Side-chain choices in a minibinder for a restriction endonuclease

The surface this binder covers is made of two helices, a stretch of strand and neighboring loops on a restriction endonuclease from Bacillaceae. It mixes acidic and basic side chains with exposed nonpolar ones. The binder, 93 residues long, meets it mainly with its third and fourth helices.

Target sequence: MTLPFDQLTWREFERLCFYYFEAKGQKPKETGEGADGGIDLIIWNKEDNGHEAVQIKKYTKQQVDVRIIRELNTAKKNHKCMLARLITTSDISLAAMREADDNRIATNDKTWVQNKLLTWRDQEAKRLKYIK

Starting binder sequence: MTREEAIELGKRFVRKARSGSELGRLIRRSRSRRFNWAWRRRLEQAEDIVEAAELYSAEELVRKVEKQLELAFRSAKDSPGLSLEEFLRLVRE

All structures and effects on binding described here come from computer prediction, and none is measured. Each step makes one or more mutations in the incumbent, the best design so far, and compares the result with it. Mutations are always in the binder.

Step 1 is p.Arg41Gln, in the third helix, where the arginine forms a salt bridge with target Glu47 and rests against target Ala106. The variant ranks level with the incumbent. Glutamine only grazes Ala106, and binder Trp37 loses touch with target Leu83. In this setting the salt bridge appears dispensable.

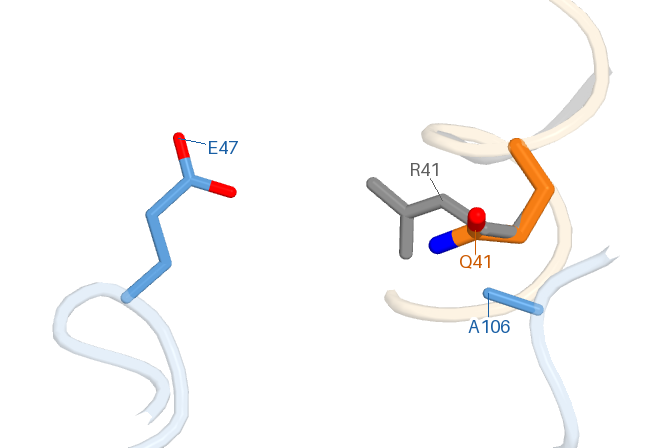
Position 41 in p.Arg41Gln, with the old side chain gray, the new one orange, and target Glu47 and Ala106 blue. In every panel, a dashed line is a polar contact in that particular model; a bond that most other predictions lack is treated as absent in the text.

Step 2, p.Arg33Gln, replaces a third-helix arginine that just brushes target Arg104. The calculation has no preference. Glutamine brushes the same residue, and binder Trp37 gains a hydrogen bond to target Asp48. A position this peripheral probably contributes little with either side chain.

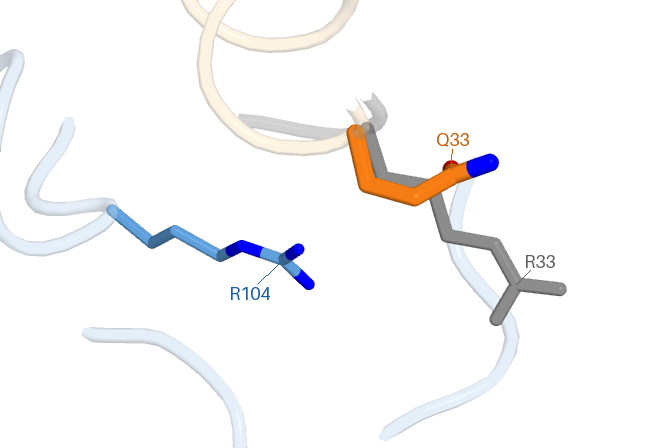
The p.Arg33Gln site beside target Arg104.

Step 3 combines p.Arg40Glu/p.Arg74Ile. Binder Arg40, in the third helix, lies against target Glu47 and forms salt bridges with it and with target Asp48. Binder Arg74, in the fourth, leans on target Arg98 despite their shared charge. The pair is strongly disfavored. Ile74 still touches Arg98, but Glu40 makes no lasting contact. Offering an acid to an acidic loop is a plausible cause, though this step cannot separate the two mutations.

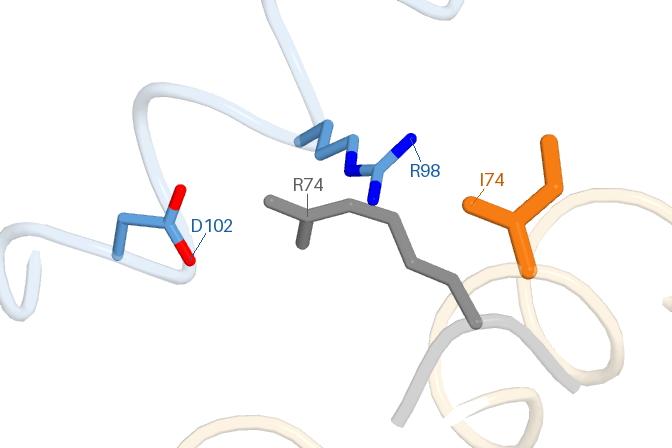
The p.Arg74Ile site with target Arg98 and Asp102.

In step 4, p.Leu71Phe alters a fourth-helix leucine nestled against target Leu94, Met97 and Arg98. This design ranks far worse. Phenylalanine keeps Leu94 and Met97 but misses Arg98, and hydrogen bonds vanish from binder Gln45 to target Thr107 and from binder Tyr56 to target Thr111. The larger, rigid ring may shift the way the whole binder sits.

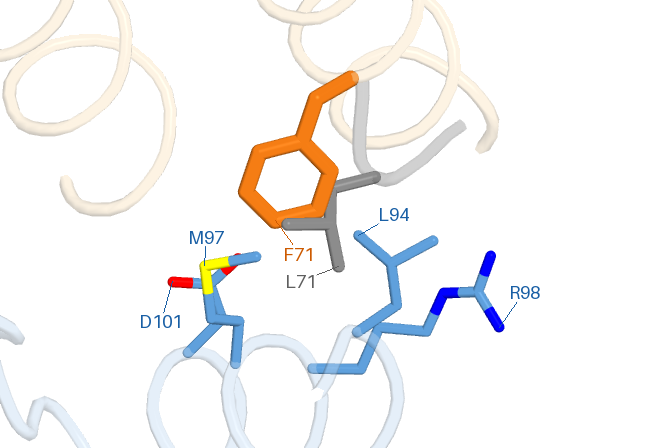
The p.Leu71Phe site among target Leu94, Met97, Arg98 and Asp101.

Step 5 makes two third-helix mutations, p.Arg34Tyr/p.Ala52Leu. The arginine has a salt bridge with target Asp102, and the alanine touches target Asn115. The calculation disfavors the result. Tyr34 hydrogen-bonds to Asp102 and the backbone of target Asp101, while Leu52 adds target Lys116. However, binder Arg41 loses its salt bridge, and binder Trp37 and Ala38 each lose a contact. Added bulk may disturb the helix's fit, but neither mutation can be singled out.

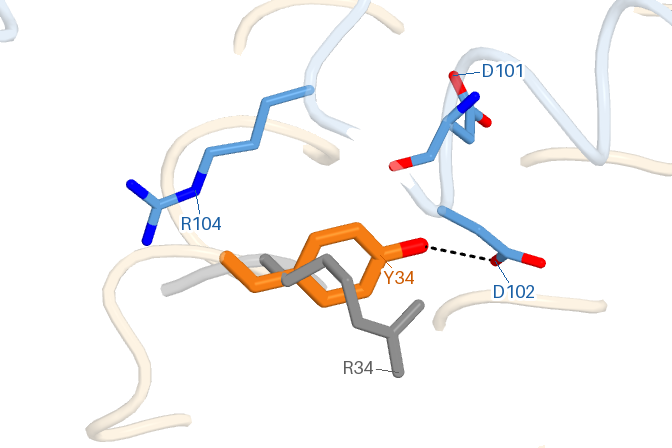
The p.Arg34Tyr site with target Asp101, Asp102 and Arg104.

Step 6 is p.Leu55Phe/p.Arg63Gln. Binder Leu55 ends the third helix against target Gln114, while Arg63, in the fourth, has no regular partner on the target. The ranking is essentially unchanged. Phe55 only skims target Asn115, and Gln63 stays clear of the target. Either the Gln114 contact matters little here or the two mutations offset each other.

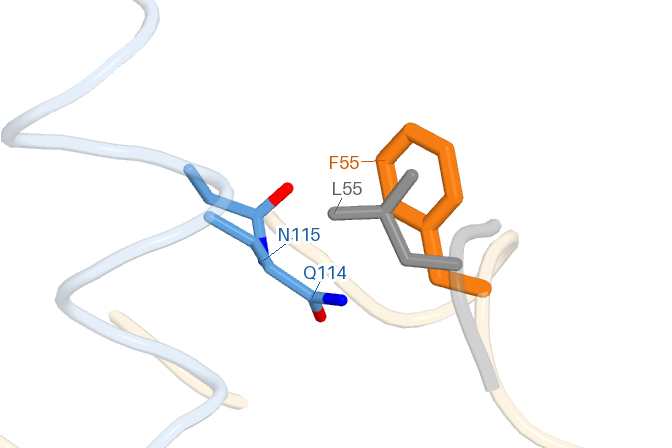
The p.Leu55Phe site near target Gln114 and Asn115.

Step 7 tries p.Arg74Ile alone, removing the positive charge that lies against target Arg98. It is neither favored nor disfavored. Isoleucine keeps the contact without the repulsion, so relieving that repulsion seems insufficient for a gain. The result also points to p.Arg40Glu as the likely source of the large loss in step 3.

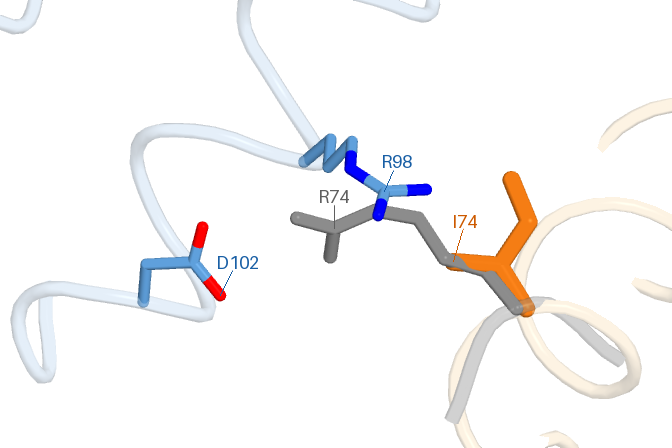
The single mutation p.Arg74Ile, with target Arg98 and Asp102.

Step 8, p.Tyr56Trp, concerns the loop between the binder's two contact helices. The tyrosine touches target Thr111 and hydrogen-bonds to its side chain and backbone. The variant ties with the incumbent. Tryptophan gives up those bonds but covers both Thr111 and target Lys110, so its broader surface may compensate for the missing hydroxyl.

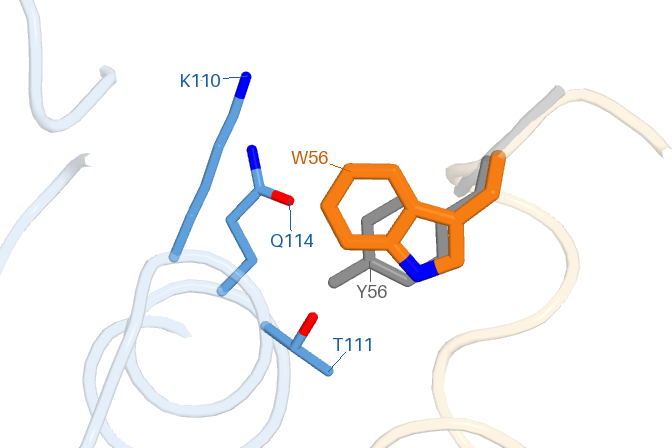
The p.Tyr56Trp site with target Lys110, Thr111 and Gln114.

Step 9 brings p.Arg42Lys to a third-helix arginine that pairs with target Asp101. The ranking holds about steady. Lysine forms the same salt bridge, which suggests that either basic side chain serves.

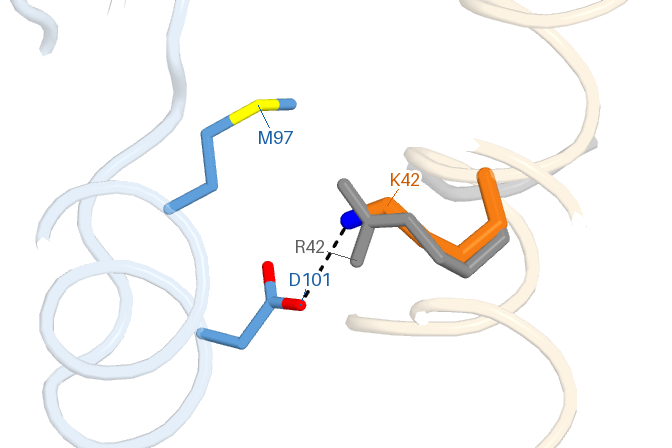
The p.Arg42Lys site with target Met97 and Asp101.

Step 10 is p.Gln45His/p.Arg74Tyr. Binder Gln45, in the third helix, hydrogen-bonds to the side chain and backbone of target Thr107, and binder Arg74 lies against target Arg98. The calculation favors this pair, and it becomes the incumbent. His45 keeps both bonds and adds close contact with Thr107 and target Met97. Tyr74 rests on Arg98 and hydrogen-bonds to target Asp102. Both rings plausibly improve the fit while offering polar groups, but neither is tested alone, so the credit belongs to the pair.

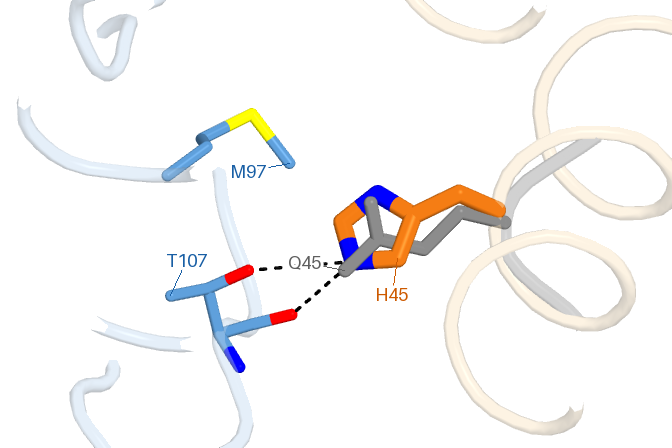
The p.Gln45His site with target Met97 and Thr107.

In step 11, p.Glu70Gln neutralizes a fourth-helix glutamate that touches target Leu94 and forms a salt bridge with target Arg98. It ranks about even with the new incumbent. Glutamine retains only a faint touch on Leu94. The salt bridge may be worth little, as is common where water competes for the charges.

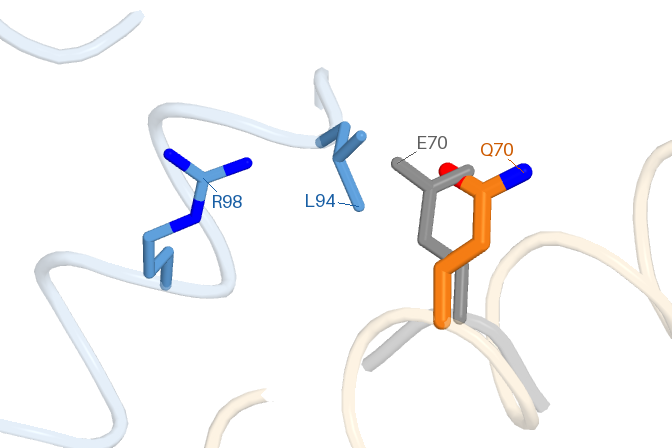
The p.Glu70Gln site with target Leu94 and Arg98.

Step 12 puts p.Glu70His at the same position, facing target Leu94 and Arg98. Again the calculation is indifferent. Histidine holds on to neither partner, which strengthens the inference that binder position 70 carries little of the interface.

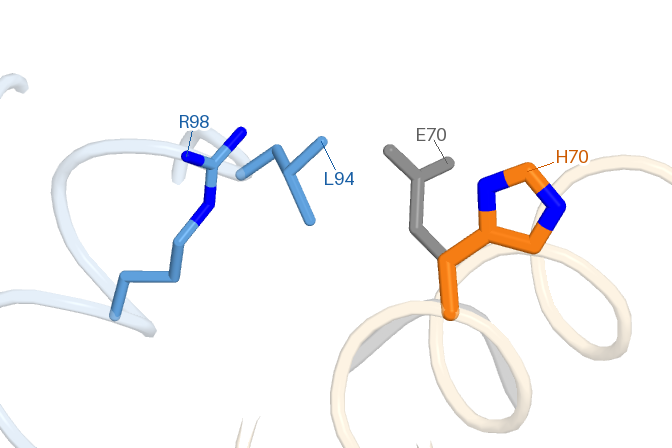
The p.Glu70His site with target Leu94 and Arg98.

Step 13 is p.Trp37Arg. This third-helix tryptophan spreads across target Asp101, Arg104, Ile105 and Ala106 and hydrogen-bonds to target Asp48. The mutation is heavily disfavored. The binder can no longer be placed reliably, so no new contacts can be described. A flexible, charged chain probably cannot replace a flat ring on this patch, especially beside target Arg104.

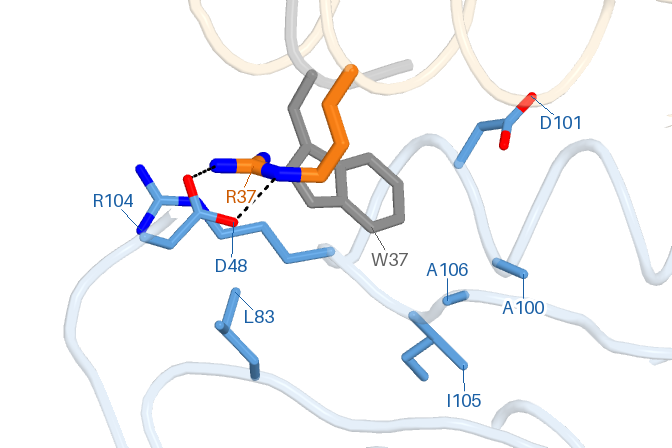
The p.Trp37Arg site with target residues including Asp48, Arg104, Ile105 and Ala106.

Step 14, p.Lys64Glu, reverses the charge of a fourth-helix lysine that forms a salt bridge with target Asp91. The design ranks better and takes over as incumbent. Glu64 sits near target Asp91 and Asp109, where repulsion would be expected, so its own contacts do not explain the gain. Elsewhere, hydrogen bonds appear from binder Arg34 to the backbone of target Asp102 and from binder Asp48 to target Asn115. The benefit may be indirect.

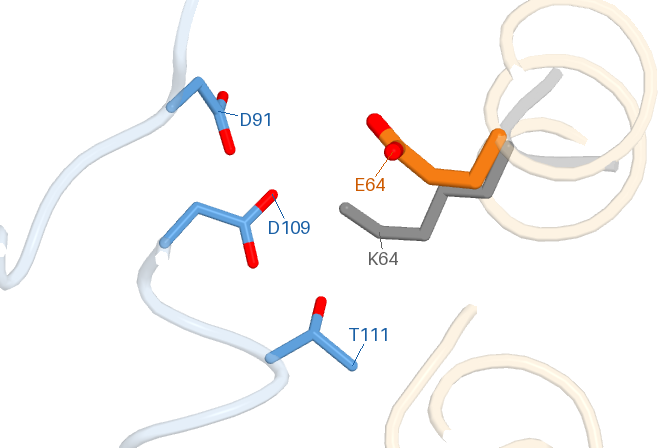
The p.Lys64Glu site with target Asp91, Asp109 and Thr111.

Step 15 applies p.Leu55Phe by itself, again replacing the leucine that meets target Gln114. It ranks worse than the incumbent. The ring settles against target Asn115 and Thr119, while binder His45 loses its Met97 contact and one hydrogen bond to Thr107 on the target. The ring's cost may depend on its surroundings, since the tie in step 6 involved an earlier incumbent and a second mutation.

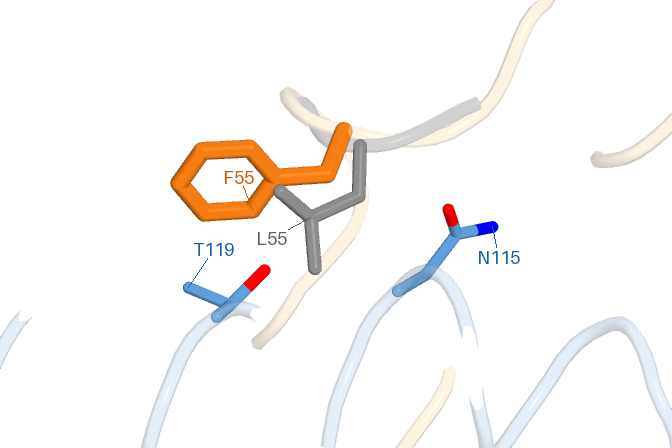
The p.Leu55Phe site with target Asn115 and Thr119, the old binder overlaid on the new pose.

Step 16, p.Trp37Tyr, returns to the tryptophan that bonds to target Asp48 and covers Asp101, Arg104, Ile105 and Ala106. The two designs rank alike. Tyrosine still lies on Arg104 and Ile105, and it hydrogen-bonds to the backbone of Ala106. Set beside the arginine result, this suggests that the patch needs an aromatic ring, though not necessarily tryptophan's.

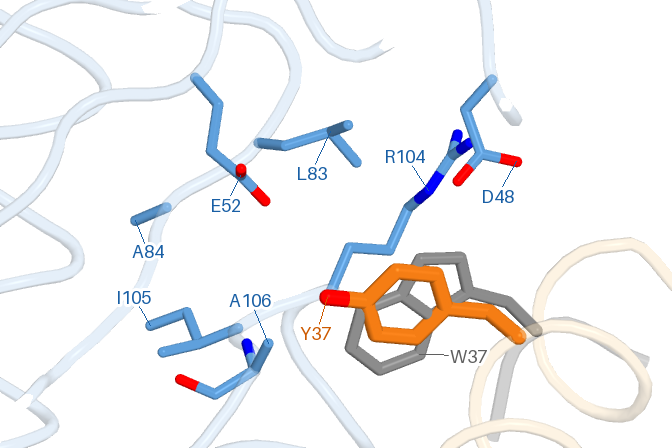
The p.Trp37Tyr site with target residues including Asp48, Arg104, Ile105 and Ala106.

Step 17 repeats p.Arg41Gln in the present incumbent, where the arginine still engages target Glu47 and Ala106. This time the calculation disfavors it. Glutamine makes only glancing contact with target Asp101 and Ala106, and binder Asp48 and Glu51 both lose hydrogen bonds to target Asn115. The same mutation was neutral in step 1, so the arginine's value seems to depend on the rest of the binder.

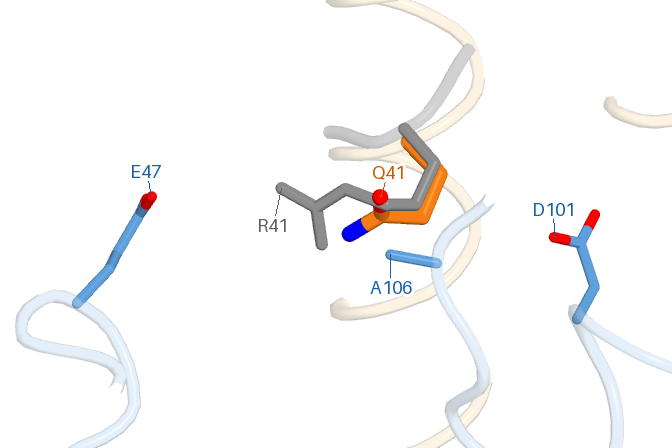
The p.Arg41Gln site with target Glu47, Asp101 and Ala106.

Step 18 is p.Phe73Lys, at a fourth-helix residue with no sustained contact with the target. The variant ranks much worse. Lysine does not engage the target either, although contacts shift elsewhere and binder Trp37 loses its bond to target Asp48. Phe73 may support the binder's own fold, which a charged replacement could unsettle; the interface contacts alone do not account for the loss.

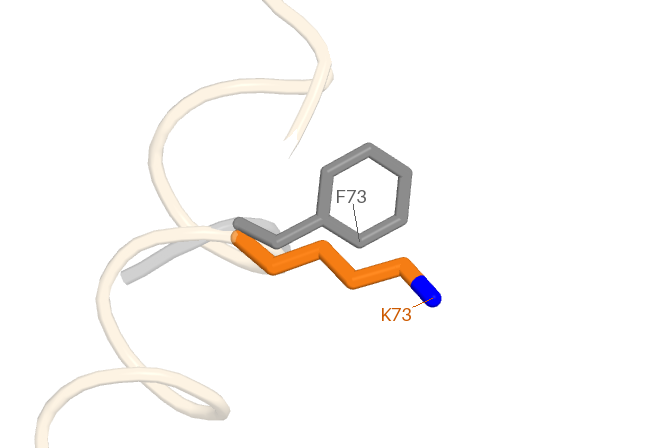
The p.Phe73Lys site, with no target residue near enough to be drawn.

Step 19 joins p.Arg40Asn/p.Arg42Lys. Binder Arg40 forms salt bridges with target Glu47 and Asp48, and binder Arg42 with target Asp101. The combination is sharply disfavored. Lys42 keeps its salt bridge, whereas Asn40 falls out of contact. Since p.Arg42Lys was neutral in the starting design, losing Arg40 is the likelier cause. Together with step 3, this suggests that even an uncharged replacement is costly.

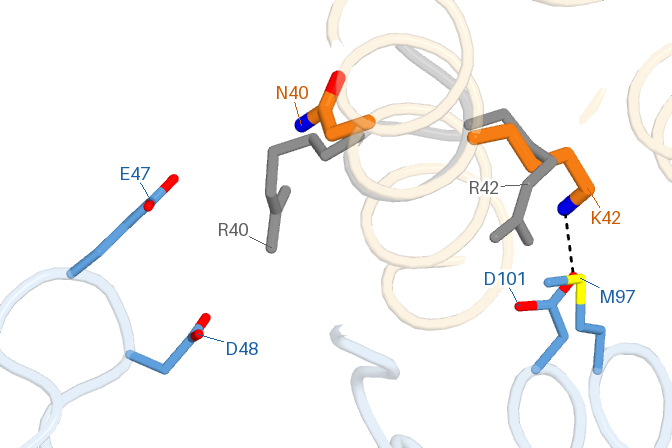
The p.Arg40Asn/p.Arg42Lys sites with target Glu47, Asp48, Met97 and Asp101.

The best design overall is the incumbent from step 14, carrying p.Gln45His/p.Lys64Glu/p.Arg74Tyr. It ranks better than the start, and its interface is predicted with confidence. In this model binder Tyr74 still rests on target Arg98, but its hydrogen bond to target Asp102 is absent.

Final binder sequence: MTREEAIELGKRFVRKARSGSELGRLIRRSRSRRFNWAWRRRLEHAEDIVEAAELYSAEELVREVEKQLELAFYSAKDSPGLSLEEFLRLVRE

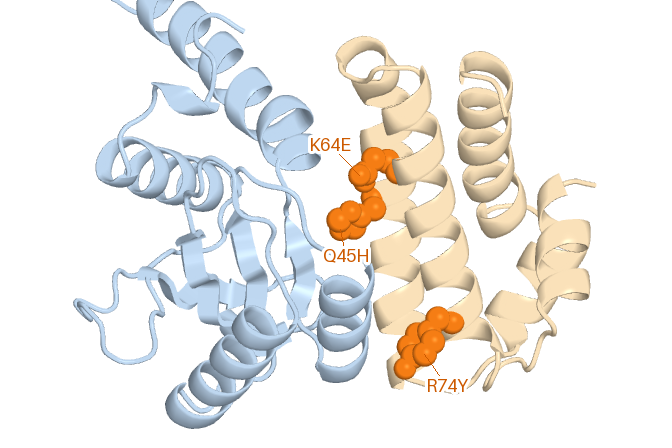
The final complex, with the target pale blue, the binder pale orange and the side chains that differ from the start as orange spheres.

Against this target, the predictions favor an aromatic residue, tryptophan or tyrosine, at binder position 37, lying over target Arg104 and Ile105. They favor arginine at 40 for the acidic loop of target Glu47 and Asp48 and, in the improved design, arginine at 41 as well. Leucine suits position 71, against target Leu94, Met97 and Arg98. Histidine at 45, beside target Thr107, and tyrosine at 74, beside target Arg98, are favored as a pair. Glutamate is preferred to lysine at 64, for reasons that remain unclear.

There is more freedom at binder positions 33 and 70, while 42 accepts either arginine or lysine and 56 either tyrosine or tryptophan. The predictions argue against arginine at 37, against giving up Arg40, and against phenylalanine at 71 or, in the improved design, at 55. They also disfavor combining tyrosine at 34 with leucine at 52, and placing lysine at 73, where phenylalanine is preferred even without a steady hold on the target.